# Reshaping an antibody Fv against a Paenibacillus HPr domain-containing protein

The target, an HPr domain-containing protein from Paenibacillus: MRVHEIVIADDLRPEYLQQIVQYANQYRSDIKIRFEAECMQLDAKSILGMMLIPIRRGTRLTIQTKGADEEEAIEMMSSMLEKKEHQV

The starting Fv, numbered sequentially along each chain: VH: QVQLQQSGPRLVRPSQTLSLTCAISGDSGANWNSANSWIRQSPSRGLEWLGRTYLFSSWYNDYAVSVKSRITVNPDTSRNQFTLQLNSVTPEDTALYYCARVQLSFTEDGSSKFYWGQGTLVTVSS VL: QSALTQPASVSGSPGQSITISCTGTSSDVGGIYYVSWYQQHPDKAPKVLLYENTKRASGVSSRFSGSKSGNTASLTISGLQAEDQADYHCSSIEGFPIWVFGGGTKLTVL

Predicted complex (target, then binder):
């Protein structure tokens, strides 16, 4: 099991959340987004869950991966969730 | 296991405020980070989402553009309820009103659960 | 304005398959929506059948299936039964926070 804690630098737009969900679904591991302060957990592979409640700048979350490809999964998730919007 | 029970008046006069209450039972955690919404149904417009309230670090509301100037959705966490207030009603607000909840569960499969209240037919008439 | 388009009615005979379409507009949805389907019997609240385009809610028969292609989602009911006679609605989430519904489809089982 791998875990990584981050603080969201920019609001996560719906289009970007769709990309995250799409990439998450390419992994065999379970991928969870935990919000400890809010006592909530989302499945990163569920588009309804990821889009239902906006994830805003300043939100603290923990990425958790568990499975055969957990190291690759957490690296991808960390990279996408730590990326600042408009960094092109 | 979660149940939504609605209450409120069935007849409201034009220009008055329509107020409805939705009581949530069967949820021991008082999970307010679920989306708690009001939806109405009429023959002419079908199902129409009106707005929601939820808690995520802070309280938030979202409202449909068509009613945004007249609507308020409020939580009452002490009674495990949320309310609809719709100001300045007209006969066009006559509808069957539902409360609804999309519950994000803390489960390994990430399943979501959908709950609807029983509906309250509200007539706006003189 | 921005509503999901459904046929007003469809009909089928017991044992047949039927499909109900739900079409969003590109100007309102921006090419992004996730469709849920609801069944509503007379004098009852809607009951969710499918969410996230294709996922069945708990206890929903595998006779109900969903698909999406472009801006059109479809609900297919196979092995049609008399109790399937109801109204069927689609909905979508258009970014945060807007929910939109289709106009509804009345299914008649003949």

All structures and outcomes here are computed rather than measured, and real binding may differ.

## Step 1: VH p.Phe106Thr/p.Thr107Ser

In CDR-H3, Phe106 rests against target Gln41, while Thr107 has no steady partner. True or false: these replacements weaken predicted binding.

Prediction: False, it strengthens, and this becomes the working design.

The new residues only graze target Gln41 and Lys32, but VH Val102 now meets target Leu48, and VH Leu104 target Gly49. Smaller side chains may let the loop settle closer.

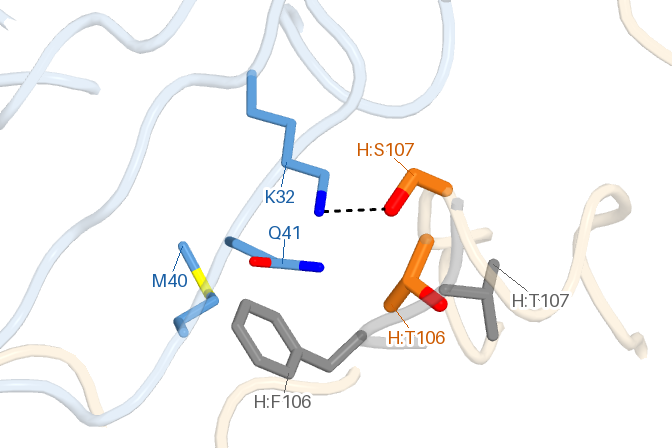
VH p.Phe106Thr/p.Thr107Ser, old side chains gray and new orange, with target Lys32, Met40 and Gln41 in blue. Throughout, dashed lines are the polar contacts of just the one model drawn; the text counts only contacts that most of the models share.

## Step 2: VL p.Gly95Leu/p.Pro97Ala

Neither CDR-L3 residue steadily touches the target. Are these replacements worth making?

Prediction: Probably not; binding is expected to fall.

VL Leu95 reaches target Pro14, but VL Ile32 loses target Pro14 and Glu15, and VH Tyr54 its hydrogen bond to target Arg56. Glycine and proline may maintain the loop's shape.

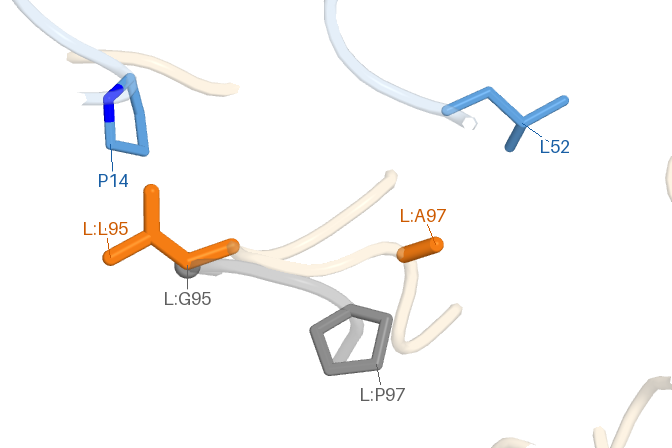
VL p.Gly95Leu/p.Pro97Ala with target Pro14 and Leu52.

## Step 3: VH p.Asn33Gly/p.Phe56Arg

Asn33 in CDR-H1 touches target Met40; Phe56 in CDR-H2 nestles among target Phe35, Glu38, Met40, Ile53 and Thr59. Would you call this variant a gain or a loss?

Prediction: Seemingly a loss.

The pose shifts, VH Arg56 retains only target Ile53, and VH Gly33 brushes target Leu52. A charged side chain probably suits this largely hydrophobic patch poorly, though the glycine may contribute.

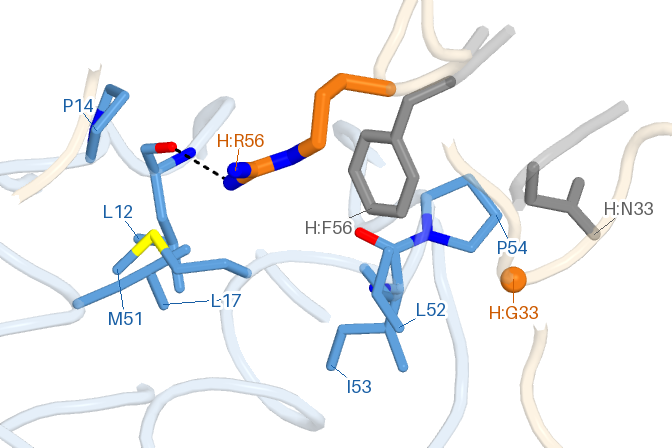
VH p.Asn33Gly/p.Phe56Arg with target Leu52 and Ile53, the old binder overlaid on the new pose.

## Step 4: VH p.Trp32Gly/p.Phe56Arg

Trp32 in CDR-H1 has no stable contact, while Phe56 covers the patch around target Phe35. Does this pair bind better or worse than the working design?

Prediction: Worse.

VH Arg56 keeps target Glu38, Met40 and Ile53 but misses Phe35 and Thr59. VH Gly32 hardly engages, and VH Ser57 loses its hydrogen bond to target Glu38. Suspicion again falls on the missing phenylalanine.

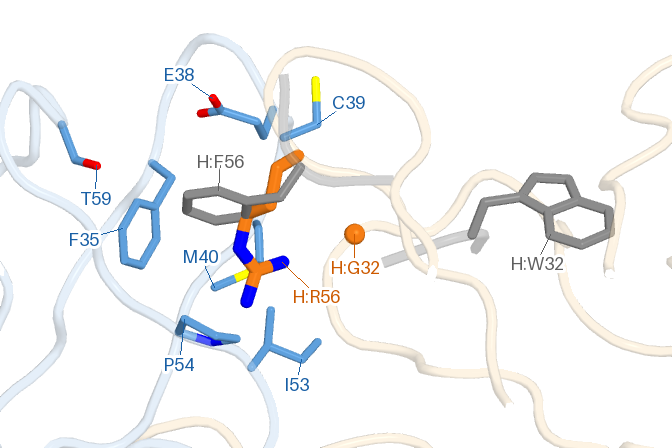
VH p.Trp32Gly/p.Phe56Arg with target Phe35, Glu38, Met40 and Ile53.

## Step 5: VL p.Tyr33Asp/p.Asn53Val

Tyr33 in CDR-L1 lies against target Pro14 and Met51; Asn53 in CDR-L2 has no steady partner. True or false: modelled binding changes very little.

Prediction: False; it improves, and both replacements are carried forward.

VL Asp33 hydrogen-bonds to target Gln18 through side chain and backbone, and VL Glu52 gains a bond to the backbone of target Ile47. VL Val53 stays unengaged. Pairing a carboxylate with glutamine's amide plausibly helps, though neither replacement is tested alone.

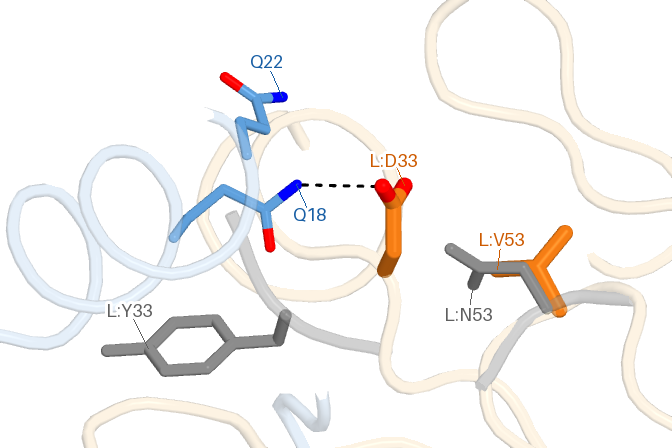
VL p.Tyr33Asp/p.Asn53Val with target Gln18 and Gln22, the old binder overlaid on the new pose.

## Step 6: VH p.Tyr54Phe / VL p.Gly31Asn

Tyr54 in CDR-H2 leans on target Ile53 and Pro54; Gly31 in CDR-L1 skims target Gln18. Is the change worthwhile?

Prediction: Not for binding; little change is expected, so the working design stands.

VH Phe54 meets target Leu52 and Ile53, and VL Asn31 reaches target Glu15. The ring at VH 54 may matter more than its hydroxyl.

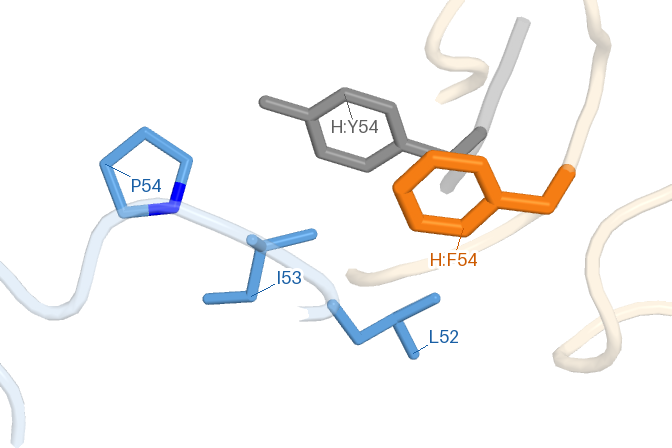
VH p.Tyr54Phe with target Leu52, Ile53 and Pro54.

## Step 7: VL p.Tyr34Trp/p.Glu52Tyr

Tyr34 in CDR-L1 contacts target Ile47, Leu48 and Met51. Glu52 in CDR-L2 hydrogen-bonds to target Ser46 and the backbone of Ile47 and Leu48. A gain or a loss, in your view?

Prediction: Seemingly a large loss.

No reliable pose emerges, so new contacts cannot be read. Glutamate probably caps exposed backbone amides at the start of a target helix, a job ill suited to tyrosine. Tryptophan may also crowd the site.

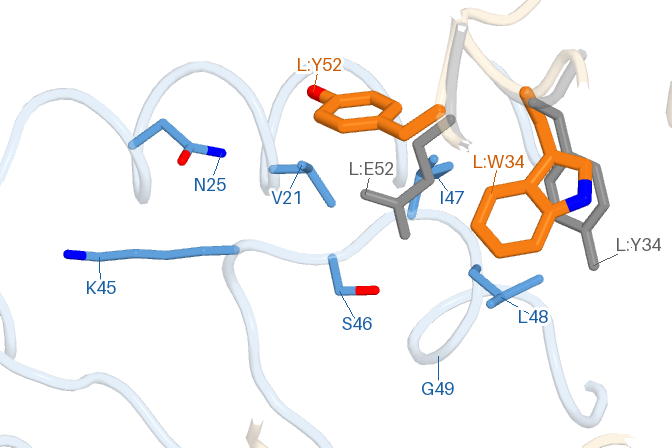
VL p.Tyr34Trp/p.Glu52Tyr overlaid on the earlier pose, with target Ser46, Ile47 and Leu48.

## Step 8: VH p.Phe56Arg / VL p.Tyr34Ala

These rings cover separate patches, around target Phe35 and Ile47 respectively. Does replacing both leave binding better or worse?

Prediction: Far worse.

VH Arg56 holds only target Met40 and Ile53, and VL Ala34 scarcely reaches target Ile47. Uncovering two hydrophobic patches probably compounds the cost.

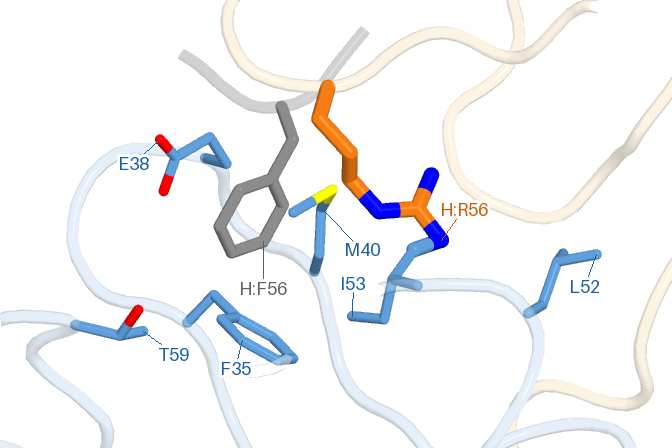
VH p.Phe56Arg with target Phe35, Met40 and Ile53.

## Step 9: VH p.Ser107His / VL p.Glu52Phe

Ser107 in CDR-H3 grazes target Lys32; VL Glu52 bonds to target Ser46, Ile47 and Leu48. True or false: computed binding hardly moves.

Prediction: False; it deteriorates sharply.

Again the pose is too uncertain to interpret. Both variants with an aromatic at VL 52 fare badly, which implicates the lost carboxylate without isolating it.

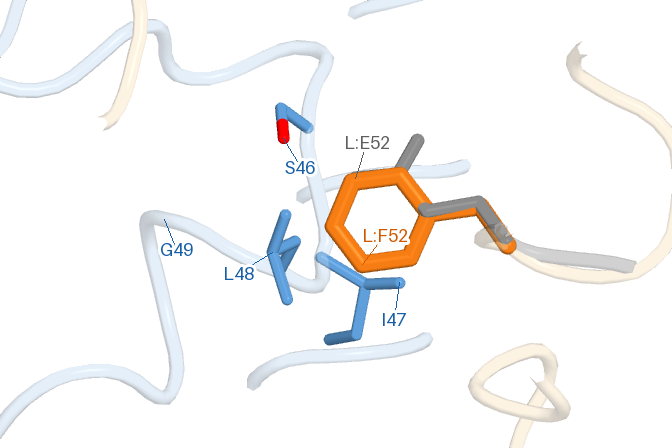
VL p.Glu52Phe overlaid on the earlier pose, with target Ser46 through Gly49.

## Step 10: VH p.Arg52Thr/p.Ser112Gly

Arg52 in CDR-H2 hydrogen-bonds to the backbone of target Leu52; Ser112 in CDR-H3 brushes target Leu48. True or false: this pair weakens predicted binding.

Prediction: True, and greatly.

VH Thr52 loses contact, VH Gly112 still brushes target Leu48, and VH Leu104 leaves target Leu48 and Gly49. Threonine may be too short to fill the space, or glycine may loosen CDR-H3.

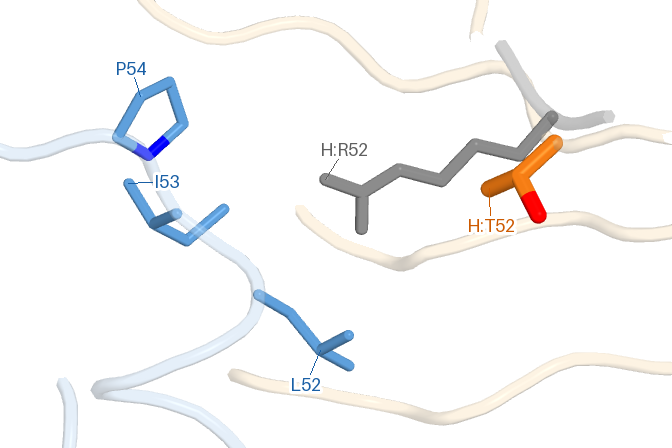
VH p.Arg52Thr with target Leu52, Ile53 and Pro54.

## Step 11: VH p.Val102Thr/p.Thr106Ile

In CDR-H3, Val102 touches target Leu48, while Thr106 currently lacks a steady contact. Worth trying?

Prediction: Probably not; weaker binding is expected.

VH Thr102 meets target Leu52 instead, and VH Ile106 spreads over target Lys32, Gln41, Leu42 and Asp43. The chemistry may be mismatched despite the added contacts: a hydroxyl beside leucine, a hydrocarbon beside charges.

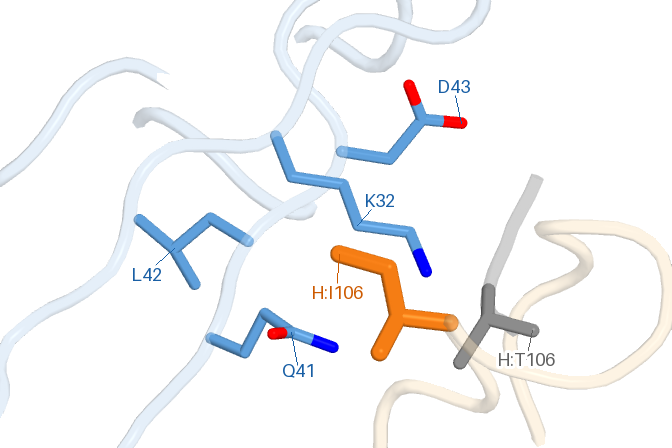
VH p.Thr106Ile with target Lys32, Gln41, Leu42 and Asp43.

## Step 12: VH p.Ser112Leu/p.Phe114Ile

Both CDR-H3 residues face target Leu48, Ser112 lightly and Phe114 closely. Would you expect a gain or a loss?

Prediction: Apparently a loss.

VH Leu112 now presses on target Leu48, but VH Ile114 scarcely reaches it, and VH Val102 and Leu104 lose it. One new contact seems to come at the expense of a fitted cluster.

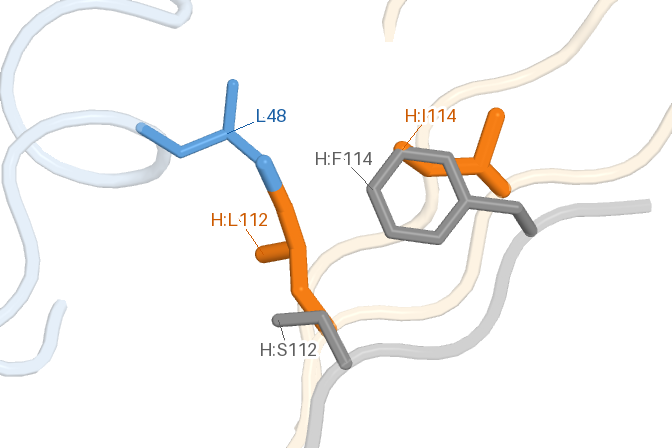
VH p.Ser112Leu/p.Phe114Ile with target Leu48.

## Step 13: VH p.Trp32Ser / VL p.Gly31Ile

Trp32 in CDR-H1 has no steady partner, and Gly31 in CDR-L1 skims target Gln18. Is binding better or worse than in the working design?

Prediction: Better, and both replacements are kept.

VH Ser32 hydrogen-bonds to the backbone of target Glu38 and touches Met40; VL Ile31 rests on target Glu15. A small hydroxyl side chain may fit where tryptophan cannot, though either replacement could supply the gain.

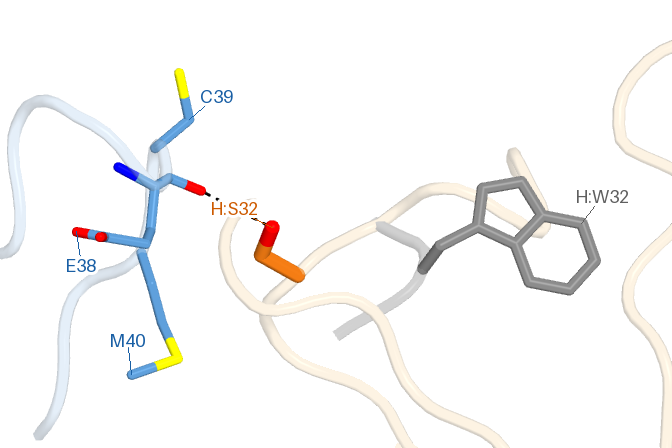
VH p.Trp32Ser with target Glu38, Cys39 and Met40, the old binder overlaid on the new pose.

## Step 14: VH p.Arg52His / VL p.Ile93Thr

VH Arg52 bonds to the backbone of target Leu52; Ile93 in CDR-L3 contacts target Met51. True or false: modelled binding changes very little.

Prediction: True, so the working design stays.

Both contacts fade to a light touch, while VL Trp99 gains target Leu48 and Leu52, perhaps compensating. The arginine's hydrogen bond thus looks dispensable here.

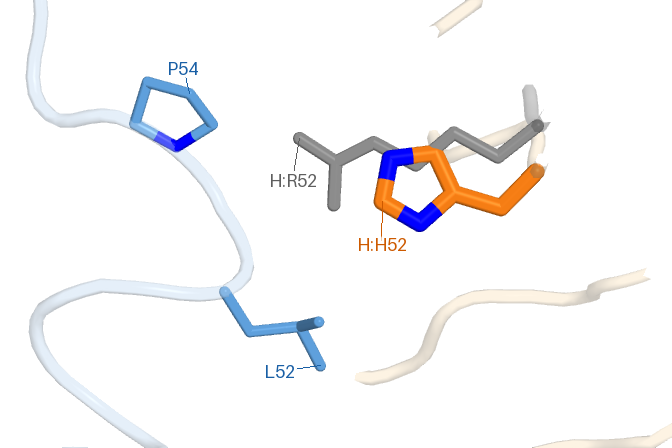
VH p.Arg52His with target Leu52 and Pro54.

## Step 15: VH p.Asn33Asp / VL p.Phe96Lys

Asn33 in CDR-H1 now hydrogen-bonds to the backbone of target Gln41; Phe96 in CDR-L3 covers target Met51 and Pro54. True or false: predicted binding weakens.

Prediction: True, it does.

Neither new residue holds a contact, and VH Ser32 and Arg52 lose their bonds to the target backbone. Aspartate lacks asparagine's donor group and lysine brings charge to a nonpolar patch; either could explain the decline.

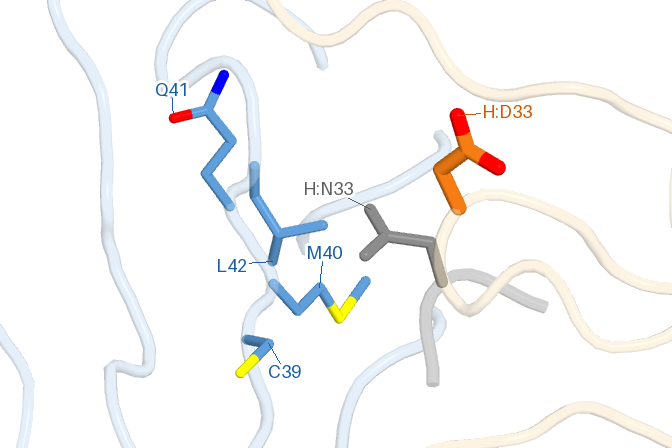
VH p.Asn33Asp with target Met40 and Gln41.

## What this target wants

The best design combines steps 1, 5 and 13 and is predicted to bind far better than the start: VH: QVQLQQSGPRLVRPSQTLSLTCAISGDSGANSNSANSWIRQSPSRGLEWLGRTYLFSSWYNDYAVSVKSRITVNPDTSRNQFTLQLNSVTPEDTALYYCARVQLSTSEDGSSKFYWGQGTLVTVSS VL: QSALTQPASVSGSPGQSITISCTGTSSDVGIIDYVSWYQQHPDKAPKVLLYEVTKRASGVSSRFSGSKSGNTASLTISGLQAEDQADYHCSSIEGFPIWVFGGGTKLTVL

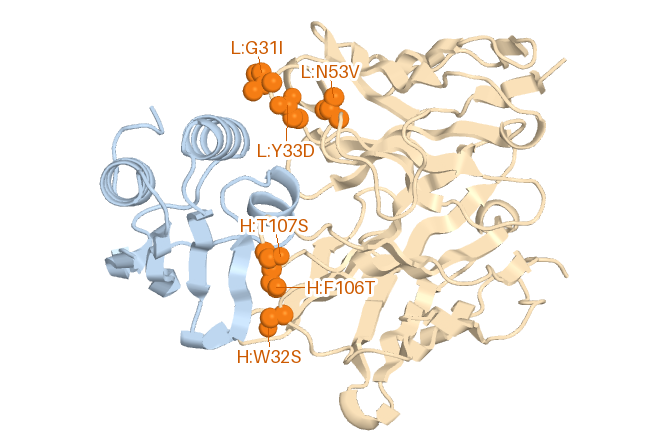
The final complex, target pale blue and binder pale orange, with side chains changed from the start as orange spheres.

The predictions favor hydrophobic cover for target Ile47, Leu48, Met51 and Leu52, supplied by aliphatic VH Val102 and Leu104 and aromatic VH Phe114, VL Tyr34 and VL Phe96. They also favor rings at VH 54 and 56, beside target Ile53.

Around this core they prefer well-placed hydrogen bonds: VL Glu52 at the helix start by target Ser46, VL Asp33 at target Gln18, and VH Ser32 and Asn33 along the target backbone. Small polar residues suit VH 106 and 107, and VH 52 accepts arginine or histidine.

Because replacements come in pairs, these assignments remain inferences. Still, the predictions argue against aromatics at VL 52, charges at VH 56 or VL 96, shrinking VL Tyr34, and adding bulk that wins one contact while displacing others.